Design review of a minibinder against a YcgN family protein

The target was a bacterial YcgN family cysteine cluster protein. Its site comprised an exposed strand edge and the neighboring loops and helices.

Target sequence: MSTPDRFWETQLLSSLTRSQWEALCDGCGRCCLYKFQDADTGEIIYTRVACKALDLDTCRCLCYDRRTELHPDCIRLDPKDTKSLAWLPLDCAYRCLHERRPLPEWHPLITGTSASVHTAGKSIRDSAVSVSSVPVDALETVIASFLYTILPTSEQDS

Starting binder, 66 residues: QSLREFLRKYIVLNSIRISKEEVKEKYEILEEEYEDGELVFAVVKDESGDINYVYRKNGTLNILFQ

Backbone model:
């Protein structure tokens, strides 16, 4: 019997419907954090500074339908683009599917609740600040960069 | 000042390319810094009053939106 589709176990990112694509998002908010790349080493560092359009309580973009129109700097994920997704957090669902890895046990599709990403400590809830509230001279000192620099390129999962 | 030093070492993945002409056309320049006649850093204000940052990296001019 065909059950509600566990598409993340059988389908490639490129074959997902829009509904499946949207359901794959864990709601962590991390992709809306400002990110830096060390020009010498290529290491990617996530900050605790979020795009001003991100709702810090829901971890959802307030202008999602028009995000690239209103925010030309928004990094858009496109399943038809063959570019690397290695800049995403290691346990981001889109990266997991791209690399043929299982979803984390805390993922809402696994647990049945959107709360699990937050209780597992994987979301930006309670840890991020909006870029609109950050003075220019504080950006490089945001401590969050150490917590996130290892995820995209490190072989350690903490 | 310390942001200028930070931007020399790091590439901001959430920034986009911009031309000097576009900077002058679309923004009010509040602060600017030149090296060898080339704009290397600027603090600018858009029509909405929001502060943005312009910086040169690897020969290209980029804008970081706040």
């Amino acid at each position: 019997m065909s059950t509600p589709d566990r598409f993340w176990e059988t389908q490639l990112l490129s074959s997902l419907t829009r509904s499946q694509w949207e359901a794959l998002c864990d709601g962590c908010g991390r992709c809306c954090l400002y990110k830096f790349q060390d020009a010498d080493t290529g290491e990617i560092i996530y900050t605790r500074v979020a795009c001003k359009a991100l709702d810090l309580d829901t971890c959802r973009c307030l202008c999602y339908d028009r995000r690239t129109e209103l925010h030309p700097d928004c990094i858009r994920l496109d399943p038809k683009d063959t570019k690397s997704l290695a800049w995403l957090p290691l346990d981001c669902a889109y990266r997991c599917l791209h690399e043929r890895r299982p979803l984390p046990e805390w993922h809402p599709l696994i647990t049945g609740t959107s709360a699990s990403v937050h209780t597992a400590g994987k979301s930006i809830r309670d840890s991020a600040v909006s870029v609109s509230s950050v003075p220019v001279d504080a950006l490089e000192t945001v401590i969050a960069s150490f917590l996130y620099t290892i995820l995209p390129t490190s072989e350690q999962d903490s | 000042q310390s942001l200028r030093e930070f931007l020399r070492k790091y590439i901001v993945l959430n920034s986009i390319r911009i031309s000097k002409e576009e900077v002058k056309e679309k923004y009010e320049i509040l602060e600017e810094e030149y090296e060898d006649g080339e704009l290397v850093f600027a603090v600018v204000k858009d029509e909405s009053g929001d502060i943005n940052y312009v910086y040169r990296k690897n020969g290209t001019l980029n804008i970081l939106f706040q």

At the start, binder residues 9 to 13 paired backbone to backbone with target Lys35, Gln37 and Ala39, while the binder's C-terminal end lay against target Tyr34, Pro72, Asp73 and Val131. All structures and effects on binding were computed rather than measured. Each mutant was made from, and compared with, the best design so far, called the template.

Mutant 1. Binder Leu64 to Tyr replaced a strand residue that rested on target Tyr34. Predicted affinity was lower. No reliable pose emerged, so it was only an inference that the larger, more polar ring fitted poorly.

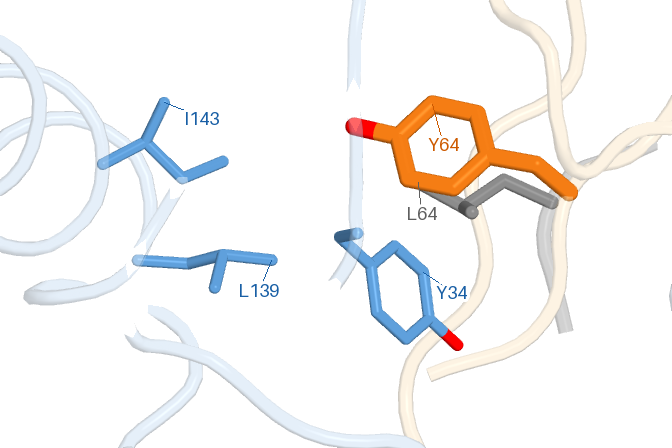
Binder Leu64 to Tyr near target Tyr34, Leu139 and Ile143, with the old side chain gray, the new one orange and target residues blue. These views use one predicted model apiece and draw its polar contacts as dashes; only those that persist from model to model count as bonds in the text.

Mutant 2. Binder Lys9 to Ala shortened a helix residue whose backbone hydrogen-bonded to that of target Ala39. The replacement was predicted to be harmful, and the binder could not be placed with confidence. Alanine can make the same backbone bond, which suggested that the lysine side chain mattered, perhaps by complementing nearby acidic target residues.

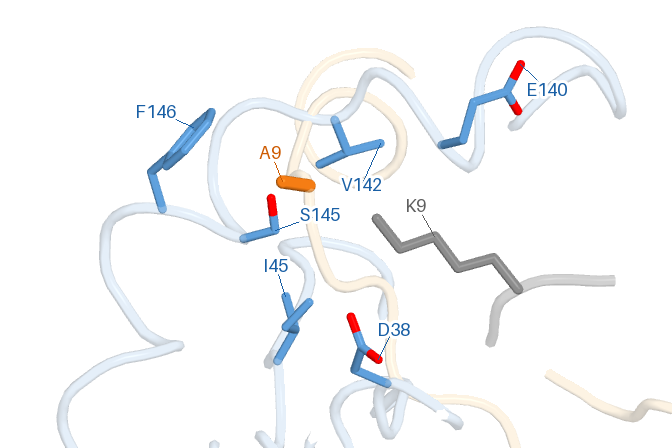
Binder Lys9 to Ala, laid onto the template's pose, near target Asp38, Ile45 and Phe146.

Mutant 3. Binder Phe6 to Tyr added a hydroxyl to a helix residue touching target Phe36 and Glu140. The modelled interaction was about as strong as before. The ring now met target Ala144 and Leu147, apparently an even trade.

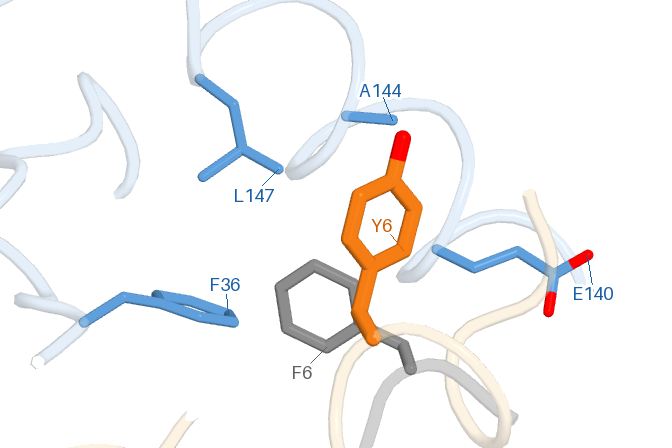
Binder Phe6 to Tyr, with target Phe36, Glu140, Ala144 and Leu147.

Mutant 4. Binder Tyr10 to Leu removed a ring on the pairing strand that lay against target Phe36, Asp38 and Ile45. By the model, this mutant was less likely to bind. Its pose was uncertain, but leucine may have been unable to cover the patch as a broad, flat ring did.

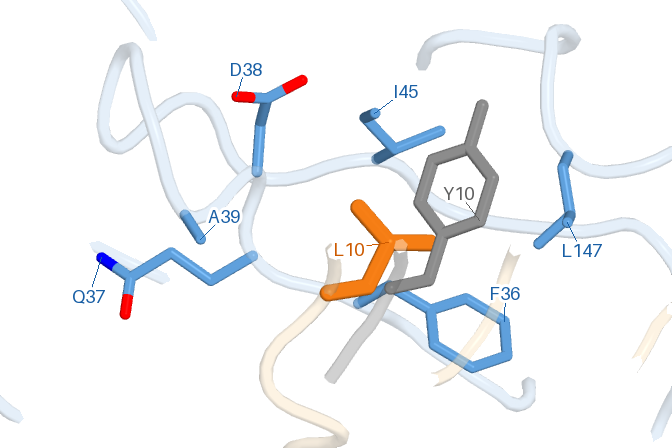
Binder Tyr10 to Leu, with target Phe36, Asp38 and Ile45.

Mutant 5. Binder Phe6 to Lys put a flexible, charged chain where the ring had met target Phe36 and Glu140. It was predicted to be harmless. Lysine touched target Ala144, binder Leu3 reached target Ile143, and binder Phe65 shifted its packing from target Pro72 and Asp73 to Tyr34 and Val131. Position 6 seemed tolerant, possibly because other residues compensated.

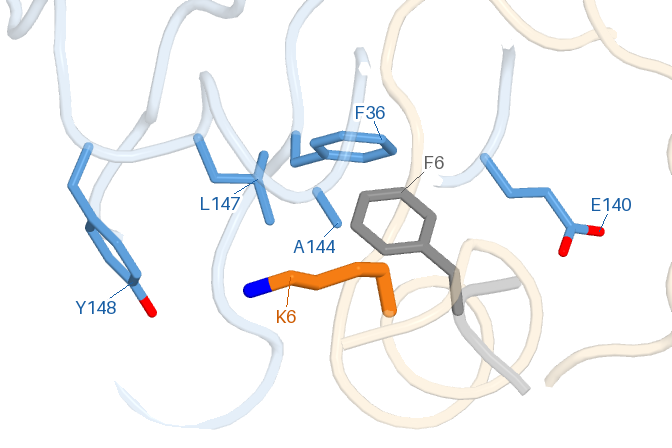
Binder Phe6 to Lys, with target Phe36, Glu140 and Ala144.

Mutant 6. Binder Tyr53 to Phe took the hydroxyl off a strand residue contacting target Val136. Predicted affinity hardly moved. The ring settled on target Leu139, binder Asp46 formed a salt bridge with target Lys52, and binder Phe65 shifted as in mutant 5. The hydroxyl appeared dispensable.

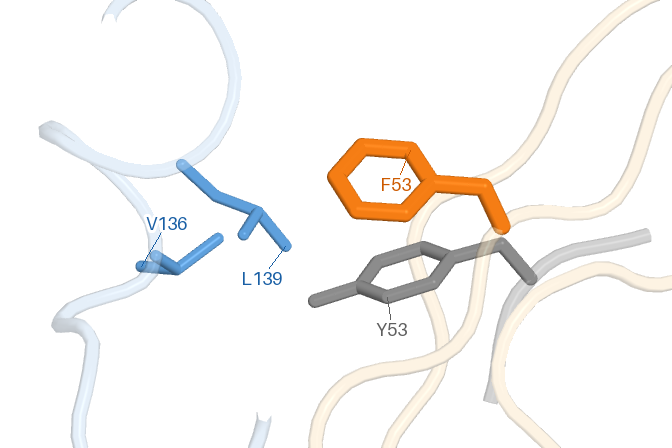
Binder Tyr53 to Phe, with target Val136 and Leu139.

Mutant 7. Binder Val12 to Pro altered a pairing-strand residue that sat against target Phe36. The replacement was predicted to stabilize the complex, and this mutant became the template. Proline kept that contact, while binder Asn14 let go of target Tyr34 and Lys35. With no contact gained, a plausible explanation was that proline held the backbone in a shape suited to pairing. Its lack of an amide hydrogen was probably affordable because the flanking residues made the backbone bonds to the target.

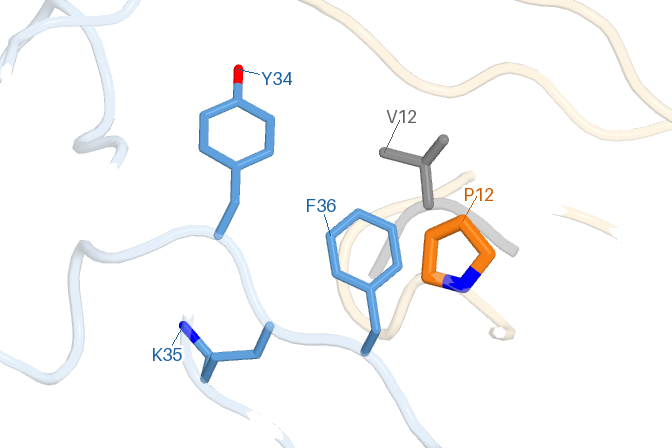
Binder Val12 to Pro, with target Tyr34, Lys35 and Phe36.

Mutant 8. Binder Tyr10 to Arg exchanged the ring over target Phe36, Asp38 and Ile45 for a positive side chain. The modelled interaction got weaker. Arginine touched the same residues and even formed a salt bridge with Asp38. Together with the leucine result, this suggested that aromatic packing was worth more here than an added charge pair.

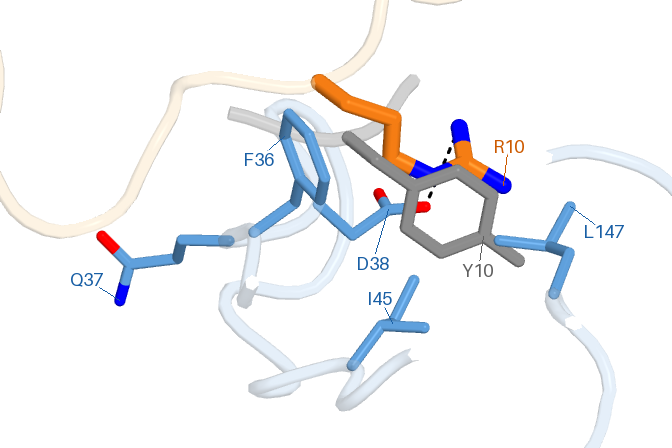
Binder Tyr10 to Arg, with target Phe36, Asp38 and Ile45.

Mutant 9. Binder Tyr53 to Thr put a small, polar residue in place of a ring that, in this template, leaned on target Leu139. Predicted binding was essentially unchanged. Threonine only grazed Leu139, and binder Asn14 and Gln66 regained hydrogen bonds to the target backbone. The ring itself seemed unnecessary.

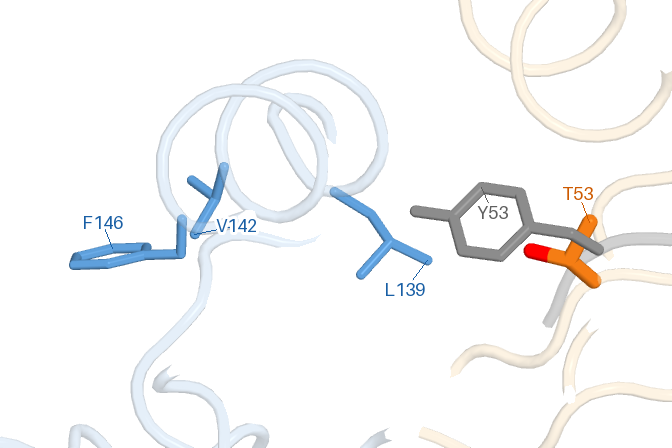
Binder Tyr53 to Thr, with target Leu139, Val142 and Phe146.

Mutant 10. Binder Gly49 to Leu added bulk at a strand position with no consistent target contact. It was predicted to destabilize the complex. The leucine backbone hydrogen-bonded to target Lys52, but the pose shifted, breaking binder Asp50's salt bridge to that lysine and the contacts of binder Leu64 and the Phe65 backbone with target Tyr34. Binder Asn14 and Ile63 met Tyr34 instead, apparently too little in return. Glycine may have allowed a backbone shape that leucine disfavored.

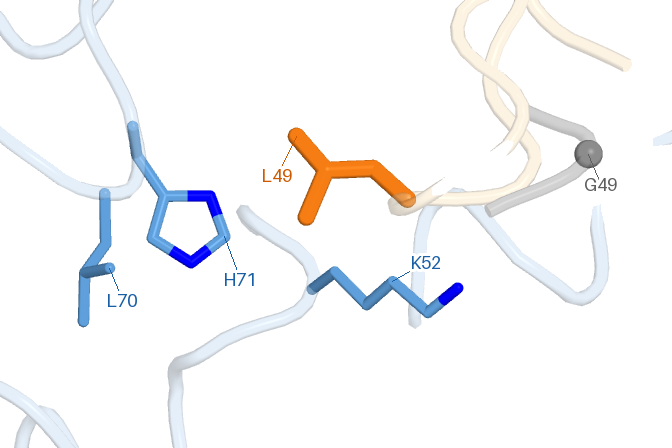
Binder Gly49 to Leu, with the old binder laid onto the new pose, near target Lys52, Leu70 and His71.

Mutant 11. Binder Tyr53 to Val replaced the ring on target Leu139 with a small, nonpolar side chain. Predicted affinity was far higher, and Val53 joined Pro12 in the template. Valine scarcely reached Leu139, and the gains lay elsewhere: binder Phe6 met target Ala144 and Phe146, and binder Leu7 met target Phe36, while the binder's tail gave up some contacts. Neither phenylalanine nor the similarly shaped threonine had helped, so small size and hydrophobicity together probably let the binder settle differently against the target.

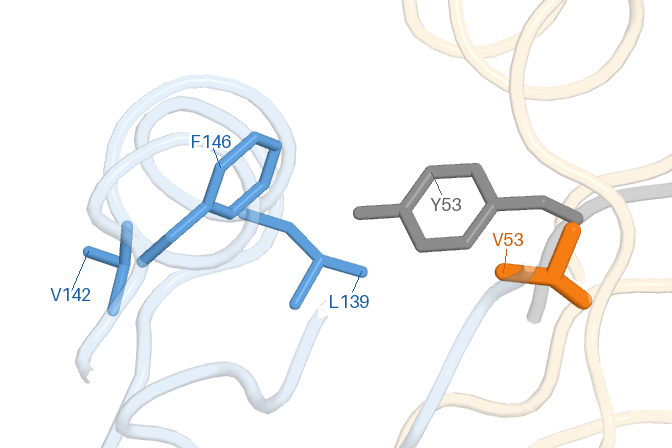
Binder Tyr53 to Val, with target Leu139, Val142 and Phe146.

Mutant 12. Binder Phe65 to Ile changed a tail residue that by now nestled among target Tyr34, Val131, Leu139 and Ile143, its backbone bonded to Asp73. The modelled interaction got much weaker. Isoleucine made only a backbone hydrogen bond to Tyr34, and binder Phe6 and Tyr10 slid from target Phe146 to Leu147. The shorter, branched chain probably could not fill this hydrophobic pocket.

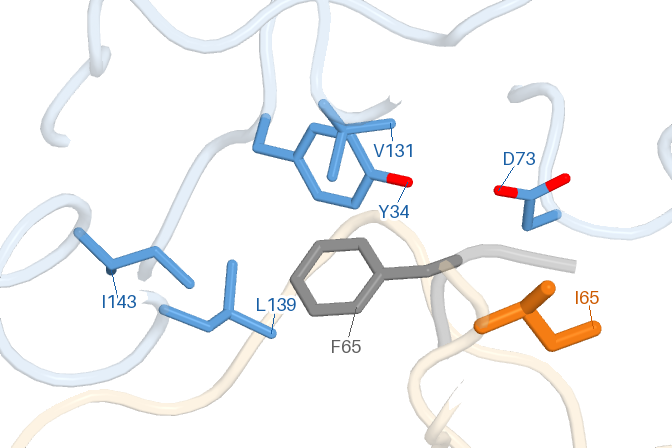
Binder Phe65 to Ile, with target Tyr34, Asp73, Val131, Leu139 and Ile143.

Mutant 13. Binder Asp50 to Tyr replaced a strand residue salt-bridged to target Lys52. The model made this mutant less likely to bind. Tyrosine lay against target Lys52 and Ser132, and binder Phe6 and Tyr10 again left target Phe146 for Leu147. Surface packing seemed a poor substitute for the charge pair.

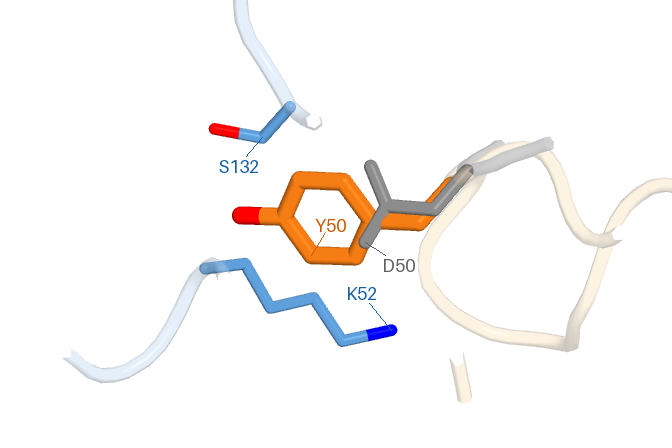
Binder Asp50 to Tyr, with target Lys52 and Ser132.

Mutant 14. Binder Lys9 to Arg changed a residue that now formed salt bridges with target Asp38 and Asp40, besides its backbone bond to Ala39. Predicted affinity fell. Arginine kept all of these, so the local contacts did not explain the result. Binder Phe6 and Tyr10 lost target Phe146, hinting that the bulkier charged group disturbed the seating of the helix.

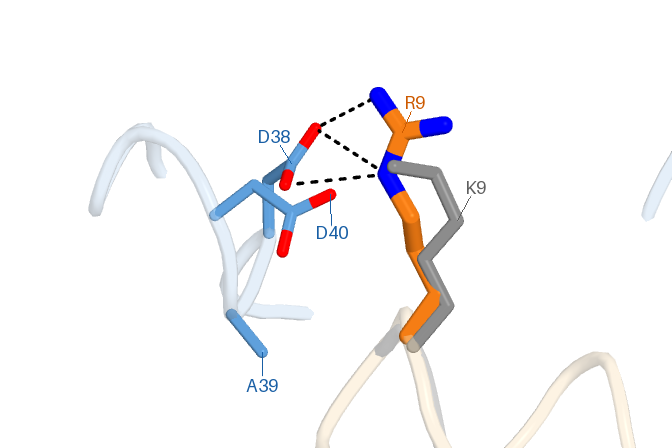
Binder Lys9 to Arg, with target Asp38, Ala39 and Asp40.

Mutant 15. Binder Asn14 to Asp placed a charge on a loop residue that touched target Tyr34 and Ile75 and hydrogen-bonded to the Lys35 backbone. The predicted effect was neutral. Aspartate added a salt bridge to Lys35 but lost Ile75, and the cost of shedding water from the charge may also have offset the gain.

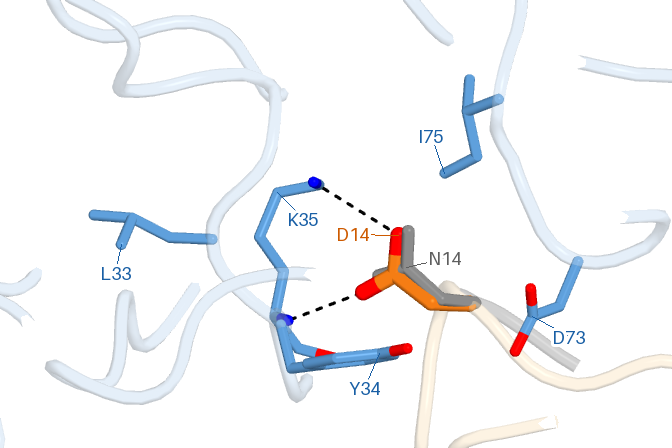
Binder Asn14 to Asp, with target Tyr34, Lys35 and Ile75.

Mutant 16. Binder Asn14 to Gln lengthened the amide side chain that met target Tyr34, Ile75 and the Lys35 backbone. This was predicted to be helpful, and Gln14 entered the template. Glutamine kept those contacts and also hydrogen-bonded to the backbone of target Leu33, with the extra methylene probably supplying the reach.

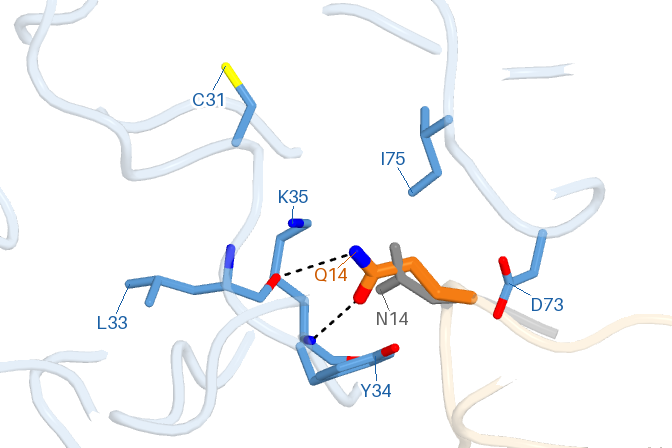
Binder Asn14 to Gln, with target Leu33, Tyr34, Lys35 and Ile75.

Mutant 17. Binder Leu13 to Tyr enlarged a loop residue that paired with the backbone of target Lys35 and touched Lys35, Phe36 and Ile44. The modelled interaction weakened. Tyrosine reached target Ile75 and Trp87 but left Phe36. Binder Gln14 lost its bond to target Leu33, and binder Phe6 and Tyr10 moved from target Phe146 to Leu147. The ring seemed to win its new contacts at the expense of the surrounding fit.

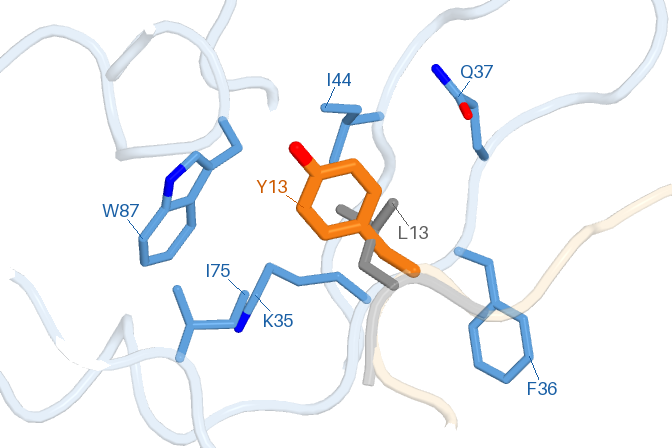
Binder Leu13 to Tyr, with target Lys35, Phe36, Ile44, Ile75 and Trp87.

The best design was mutant 16, which carried Val12 to Pro, Asn14 to Gln and Tyr53 to Val. Its predicted affinity was far higher than the starting binder's, and its interface was modelled with confidence.

Final sequence: QSLREFLRKYIPLQSIRISKEEVKEKYEILEEEYEDGELVFAVVKDESGDINVVYRKNGTLNILFQ

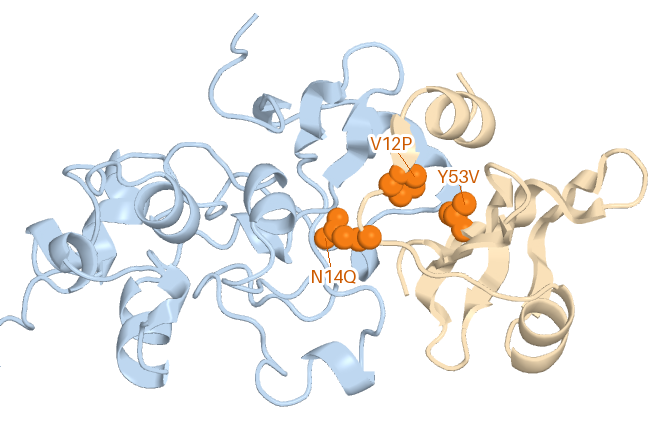
The final complex, with the target pale blue, the binder pale orange and the side chains that differ from the start as orange spheres.

The predictions favored a binder that paired with the backbone of target Lys35, Gln37 and Ala39 and presented well-fitted side chains along that edge. These were lysine at binder position 9 for target Asp38 and Asp40, tyrosine at 10 over target Phe36 and Ile45, proline at 12 and leucine at 13 against target Phe36, and glutamine at 14 reaching the backbone of target Leu33 and Lys35. Beyond the strand, they favored phenylalanine at binder position 65 among target Tyr34, Val131, Leu139 and Ile143, and aspartate at 50 opposite target Lys52. A small, nonpolar valine at binder position 53 gave the largest predicted gain, apparently indirectly. Position 6 tolerated tyrosine and lysine, though it was tested only in the starting design.

The predictions disfavored removing the binder's rings at 10 and 65, shortening or enlarging Lys9, and adding bulk at 13, 49, 50 or 64. A new salt bridge was not enough at either 10 or 14. Once Val53 was in place, every mutant with lower predicted affinity had lost the packing of binder Phe6 and Tyr10 on target Phe146, which made that contact a useful sign of the favored fit, though not a proven cause.